# A minibinder for a subtilisin inhibitor domain

An exposed phenylalanine marks the site studied here, jutting from a sheet rich in methionine and leucine. The target is a subtilisin inhibitor domain-containing protein from Nonomuraea, possibly just one domain of it. Every structure and binding effect below is a computed prediction rather than a measurement.

Target sequence: MLLLVADKRFTVLICDPGQVHRSTHPKARQACDALAAVDGVPSRLKQAGTIMCTMESDPVPVSAIGMWDGRLSMHMRTYGNRCELGVSTGPVFDF

Starting binder: DPKLMKRVREVFIEINKLAPVQKRIDALLAEAAKLGETPDDLSPENRAKHDKIRAENAVLSKPFKEAMENAAGRLIEMQAQQ

Predicted complex (target, then binder):
């Protein structure tokens, strides 16, 4: 179970088998799959392919706290804008 | 909603108080990882050691899991009222 925060919004993501429907994340299955690919470590998220973002400074602070596979997880980072957030984190902070 | 975001921040503060337990949990999981990443591929003896380490971790993490579930439930209820 992870509590995810992006700027002034939050969601609850539950990736336990058979429990994903308990999530309030609008893309919960996709977000769980993306996190599973990096063993639940949000700092390792990387979107595949090439997406060009503007250099506009519009900071988006993100946070994640909770548990993944018995590990306590705490992650905090600020992305330069929402395009960079999307490129780096894919569906995980897309709520 | 500023009241909802204040409650979210309060939840982070409460859960962050469990940070001292994190070092013990990380050490236990690192110990389990030395046995192998795939429990089904382990010998019966190493699977038993892995399962014992996981059981100890579950006991240590239980207060955190309960705090997370309670906080998530309240935040979902508050959000639904908006």
């Amino acid at each position: 179970m992870l509590l995810l925060v992006a700027d002034k919004r939050f969601t609850v993501l539950i990736c336990d088998p058979g429990q994903v429907h308990r999530s309030t994340h609008p893309k919960a299955r996709q977000a769980c799959d993306a996190l599973a690919a990096v063993d639940g470590v949000p700092s390792r998220l990387k979107q595949a392919g090439t997406i060009m973002c503007t250099m506009e400074s519009d900071p988006v602070p993100v946070s994640a706290i909770g548990m993944w596979d018995g590990r306590l997880s705490m992650h905090m980072r600020t992305y330069g804008n929402r395009c960079e957030l999307g490129v780096s984190t894919g569906p995980v902070f897309d709520f | 909603d500023p009241k909802l975001m204040k409650r979210v921040r309060e939840v982070f503060i409460e859960i962050n108080k469990l940070a001292p337990v994190q070092k013990r949990i990380d050490a236990l999981l690192a110990e389990a990882a030395k046995l192998g990443e795939t429990p089904d591929d382990l010998s019966p003896e190493n699977r038993a050691k892995h399962d014992k380490i996981r059981a100890e971790n579950a006991v240590l993490s239980k207060p955190f899991k309960e705090a997370m579930e309670n906080a998530a439930g309240r935040l979902i209820e508050m959000q639904a009222q908006q």

The 82-residue binder lays two helices across the sheet. Each step makes substitutions in the parent sequence, the best design so far, and is compared with it.

## Around target Met67

What happens with V11F in helix 1 and K65V in helix 2?

Result: The pair is predicted to be very harmful and is dropped. Binder Val11 grazes target Leu3 and binder Lys65 rests on target Met67, but the variant cannot be placed reliably. The ring may crowd the interface, or valine may suit the helix poorly.

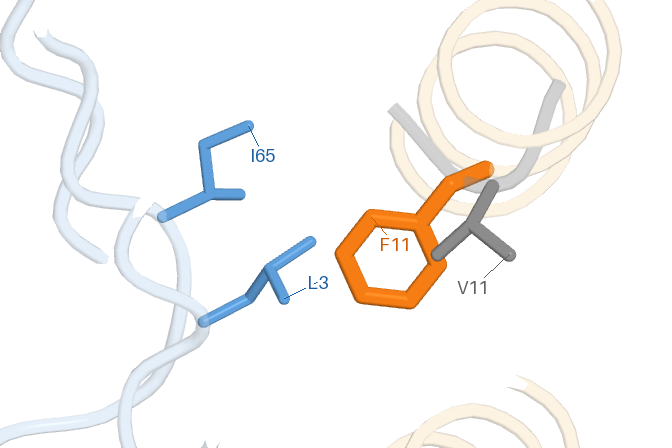
V11F with target Leu3 and Ile65; close-ups show old side chains in gray, new ones in orange and target residues in blue. Here and below, any dashes link polar atoms that lie close in one sampled model; the discussion ignores those that don't recur across predictions.

How do M5L in helix 1 and K65E compare?

Result: They are predicted to be harmful, so the parent sequence stays. Binder positions 5 and 65 lose their contacts with target Lys8 and Met67, perhaps for lack of reach. A new salt bridge from binder Glu69 to target Arg22 apparently does not compensate.

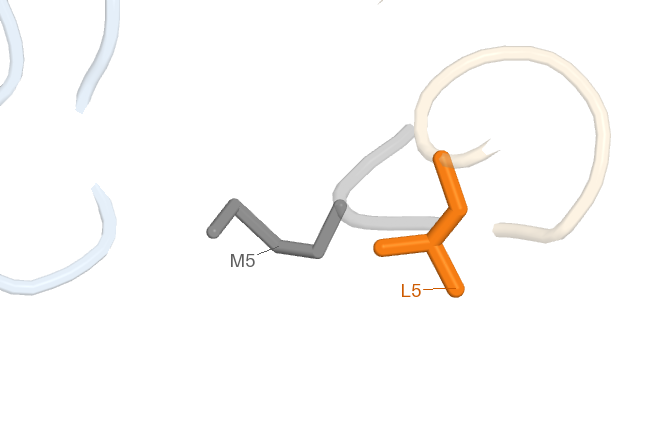
M5L, with the old binder laid onto the new pose and no target residue close enough to draw.

What does S61D do in helix 2?

Result: Predicted to be severely harmful, it is discarded. Binder Ser61 lies against target Met67, and with aspartate no dependable pose emerges. A negative charge may be unwelcome beside that nonpolar side chain and the nearby target Asp69.

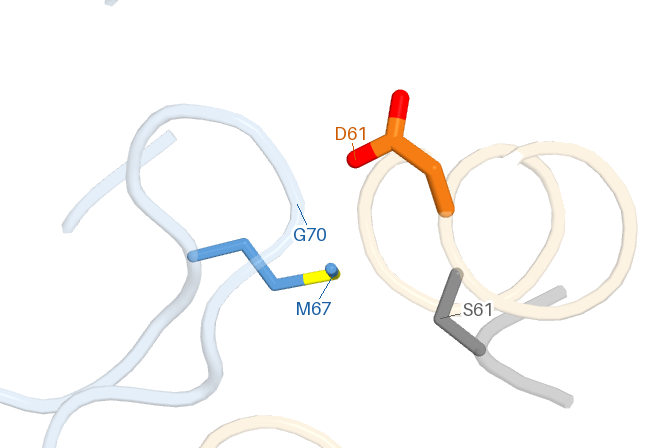
S61D, laid onto the earlier design's pose, with target Met67 and Gly70.

## Around target Phe10

What follows from V8I and A33K, both in helix 1?

Result: This step is predicted to be helpful and supplies the new parent sequence. Binder Val8 touches target Phe10, whereas isoleucine, one carbon larger, also reaches target Leu3. Binder position 33 makes no lasting contact either way. Fuller hydrophobic packing is a plausible explanation, though neither substitution is tested alone.

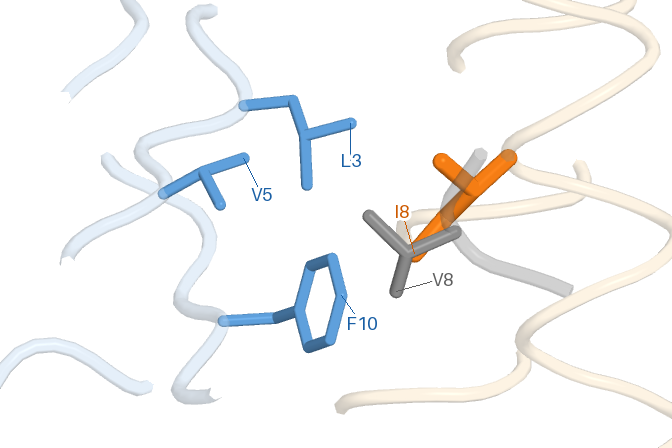
V8I with target Leu3, Val5 and Phe10.

How does the binder take L29I in helix 1 with L75E in helix 2?

Result: The combination is predicted to be very harmful and is left behind. In the parent sequence, binder Leu29 meets target Gly70 and Arg71, while binder Leu75 covers target Phe10 and Thr11. The variant has no convincing pose, possibly because glutamate brings charge onto a greasy patch.

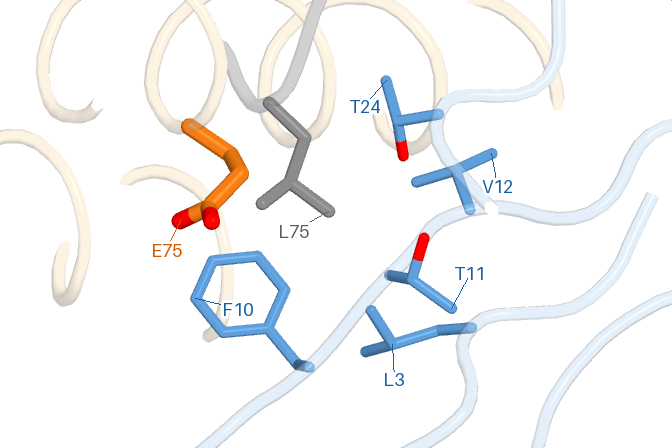
L75E with target Leu3, Phe10, Thr11, Val12 and Thr24.

## Around target Leu72 and Met74

What is the effect of I15A in helix 1?

Result: It is predicted to be helpful and is carried forward. Binder Ile15 leans on target Met74, while alanine touches target Leu72. Binder Gln22 gains a hydrogen bond to the backbone of that leucine, although binder Ile25 and Leu29 lose contacts. The smaller side chain may let the helix settle closer.

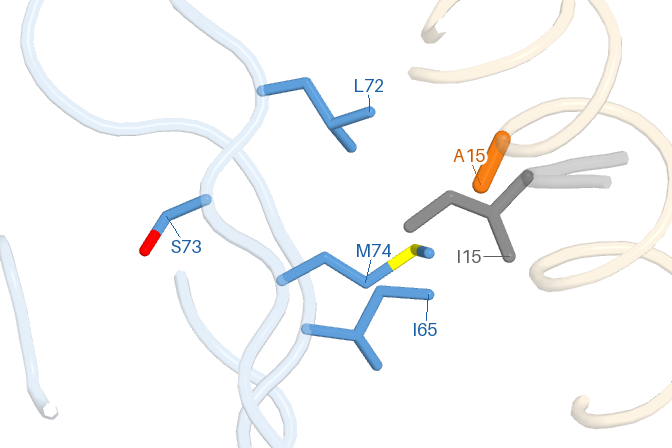
I15A with target Ile65, Leu72, Ser73 and Met74.

And L18Y in helix 1 together with F64A in helix 2?

Result: These are predicted to be highly harmful and are not kept. Binder Phe64 spans target Ile65, Gly66, Met67 and Leu72, but alanine only brushes Met67. Binder Tyr18, like the leucine before it, makes little contact, and the pose shifts. Losing the Phe64 ring probably leaves a central gap, though tyrosine may share the blame.

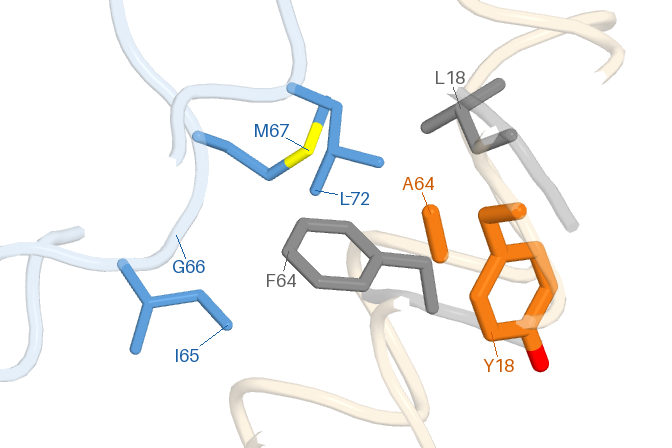
F64A and L18Y with target Ile65, Gly66, Met67 and Leu72.

## Around target Val12

What does A72M bring to helix 2?

Result: The substitution is predicted to be harmful, and alanine stays. Both side chains touch target Met1 and Val12, so the extra length finds no new partner, while binder Lys65 slips off target Met67. These contacts do not clearly explain the decline.

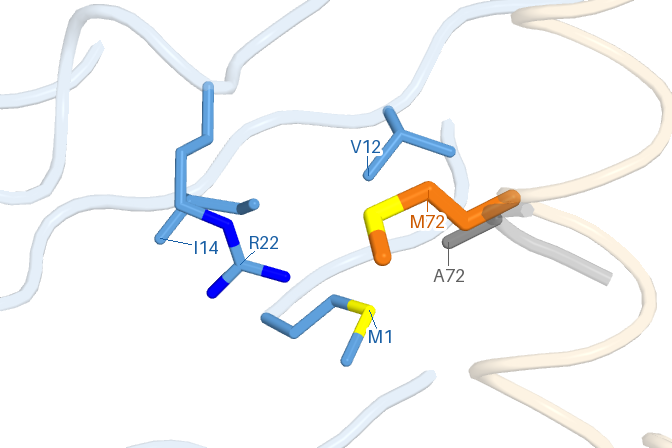
A72M with target Met1, Val12, Ile14 and Arg22.

What about A72L, accompanied by L35Q in helix 1?

Result: Together they are predicted to be helpful, and both enter the parent sequence. Binder Leu72 gives up target Met1 but retains target Val12, which binder Leu75 now also touches. Binder position 35 stays off the interface. Leucine's shape may fit better than methionine's, but a contribution from L35Q cannot be excluded.

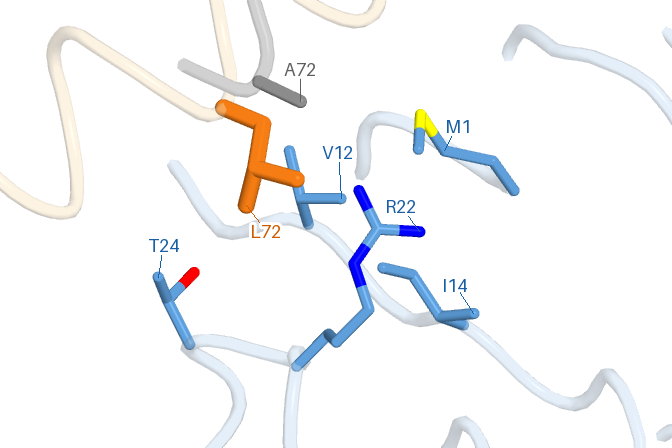
A72L with target Met1, Val12, Ile14, Arg22 and Thr24.

## Between target Arg71 and Arg22

How do M5F, A19L and Q22L in helix 1 fare alongside K65Q?

Result: The set is predicted to be very harmful and is rejected. Binder Leu22 still touches target Leu72, but loses target Arg71 and cannot make glutamine's hydrogen bond, which may matter. Binder Phe5 keeps target Phe10, binder Leu19 remains marginal, and binder position 65 loses its faint contact with target Met67.

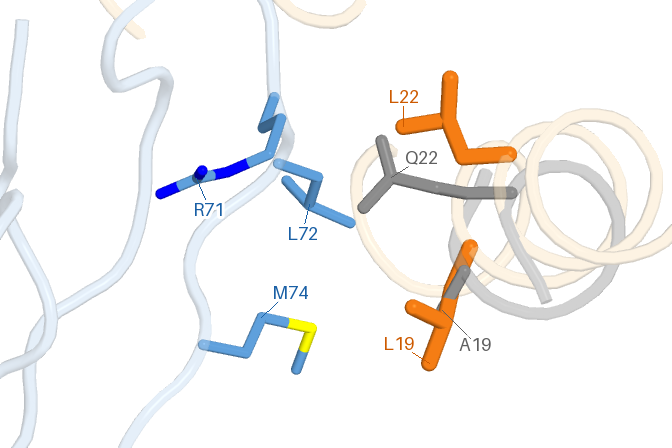
Q22L and A19L with target Arg71, Leu72 and Met74.

What comes of F12M in helix 1 with S61K, K62E and I76Q in helix 2?

Result: The group is predicted to be helpful and is adopted. Binder Lys61, unlike serine in the parent sequence, lies along target Met67 and hydrogen-bonds to the backbone of target Gly70. Binder Gln76 bonds to the backbone of target Arg22, where isoleucine merely grazed target Thr24. Binder Met12 keeps target Ile65 but loses target Met76, and binder position 62 contacts nothing consistently. The new hydrogen bonds may explain the gain, but no substitution can be singled out.

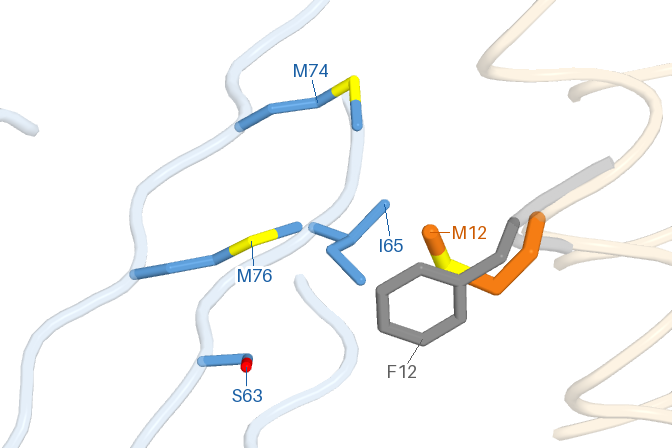
F12M with target Ser63, Ile65, Met74 and Met76.

What does Q76H do at this position?

Result: It is predicted to be harmless but no real improvement, so glutamine remains. Histidine preserves the hydrogen bond to the backbone of target Arg22 and adds contact with target Thr24. Either polar side chain seems able to do the job.

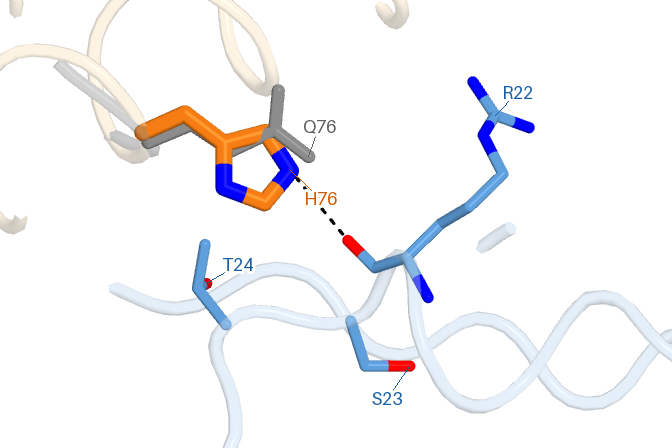
Q76H with target Arg22, Ser23 and Thr24.

How does helix 1 respond to I8D, A15K, N16D and Q22R?

Result: This step is predicted to be severely harmful and goes no further. Charges replace binder Ile8 on target Leu3 and Phe10, binder Ala15 and Asn16 by target Met74, and binder Gln22 by target Arg71 and Leu72. No reliable pose remains, probably because burying charge against a nonpolar surface is costly.

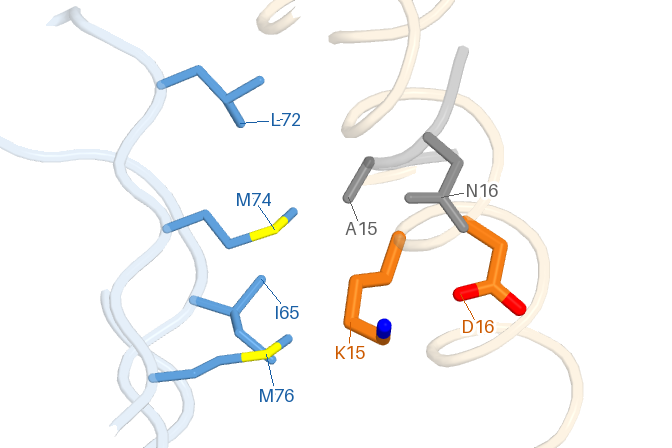
A15K and N16D with target Ile65, Leu72, Met74 and Met76.

## Across the sheet and its edges

What happens with M68Y in helix 2?

Result: Tyrosine is predicted to be very harmful and is not retained. Binder Met68 fits among target Met1, Leu2, Leu3 and Gly66, whereas the variant cannot be positioned with confidence. A rigid ring may be too bulky for a space that flexible methionine can fill.

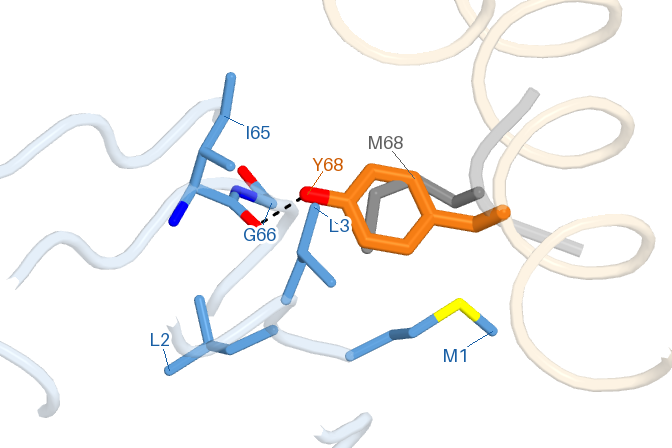
M68Y with target Met1, Leu2, Leu3, Ile65 and Gly66.

Where do L18M and L72V lead?

Result: They are predicted to be harmful, leaving the parent sequence unchanged. Binder Met18 adds target Met67 to its contact with target Leu72, and binder Val72 adds target Met1 to Val12. However, binder Met68 loses target Leu3 and binder Leu75 loses target Thr24. Valine's lower helix propensity may contribute, though its effect is not isolated.

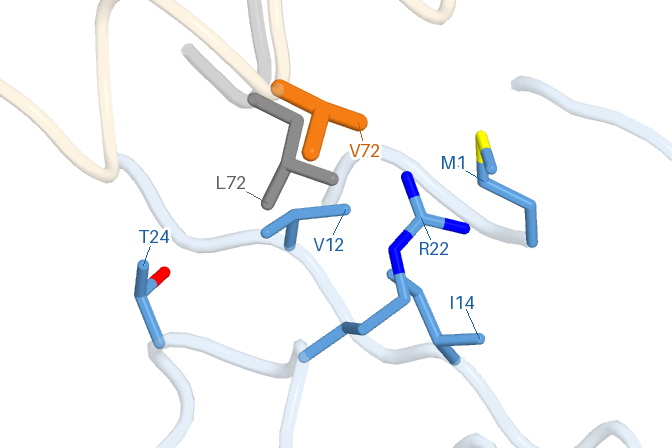
L72V with target Met1, Val12, Ile14, Arg22 and Thr24.

What is the effect of Q76P?

Result: Proline is predicted to be highly harmful and is set aside. The hydrogen bond to target Arg22 disappears, and binder Leu75 leaves target Phe10 and Thr11. Lacking a backbone amide hydrogen, proline probably distorts helix 2.

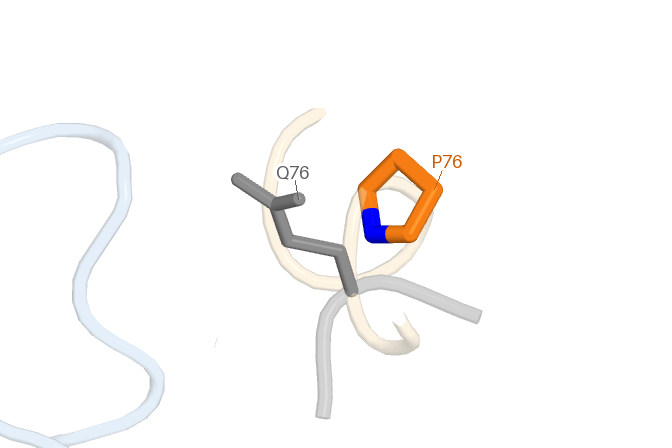
Q76P, with the old binder laid onto the new pose and no target residue near enough to draw.

How do A15L and L18K affect helix 1?

Result: The pair is predicted to be very harmful and is dropped. Binder Leu15 adds target Ile65 and Leu72 to alanine's contact with target Met74, and binder Lys18 stays on target Leu72. Yet binder Gln22 loses its hydrogen bond. Bulk at position 15 may hold the helix away, consistent with I15A, though lysine's charge could also hurt.

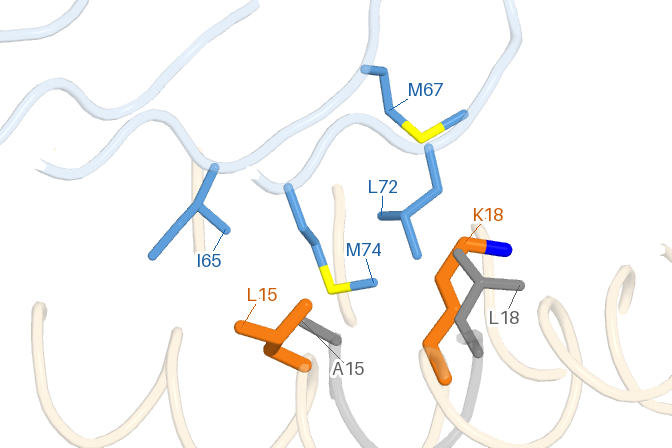
A15L and L18K with target Ile65, Met67, Leu72 and Met74.

## What this target wants

The best design carries V8I, F12M, I15A, A33K, L35Q, S61K, K62E, A72L and I76Q. It is predicted to be far better than the start, with a confidently modelled interface.

Final binder: DPKLMKRIREVMIEANKLAPVQKRIDALLAEAKKQGETPDDLSPENRAKHDKIRAENAVLKEPFKEAMENALGRLQEMQAQQ

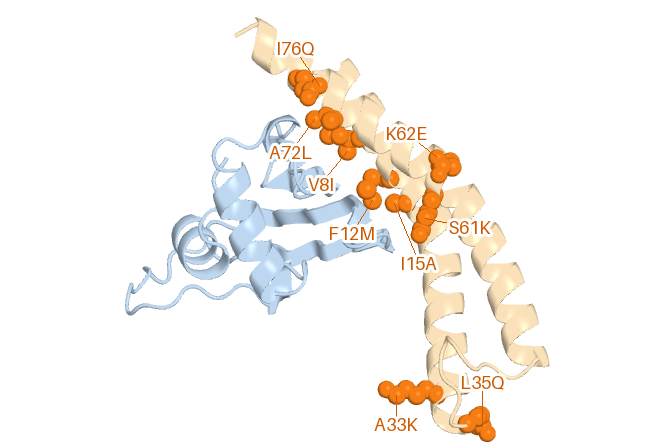
The final complex, with the target pale blue, the binder pale orange and side chains that differ from the start as orange spheres.

The predictions favor a closely fitted hydrophobic center. Binder Ile8 and Leu75 flank target Phe10, binder Phe64 and Met68 cover the strands around target Gly66, and binder Leu72 sits on target Val12. Binder position 15, facing target Met74, does best as a small alanine.

At the rim, they favor side chains that hydrogen-bond to the target backbone: binder Gln22 to target Leu72, binder Lys61 to target Gly70, and glutamine or histidine at binder position 76 to target Arg22. Binder Asp26 and Glu69 add modelled salt bridges to target Arg71 and Arg22, respectively.

The clearest things to avoid in the binder are aspartate at 61, tyrosine at 68, methionine at 72 and proline at 76. Combined substitutions also argue, less directly, against charge on the nonpolar face, bulk at 15 and removing the ring at 64.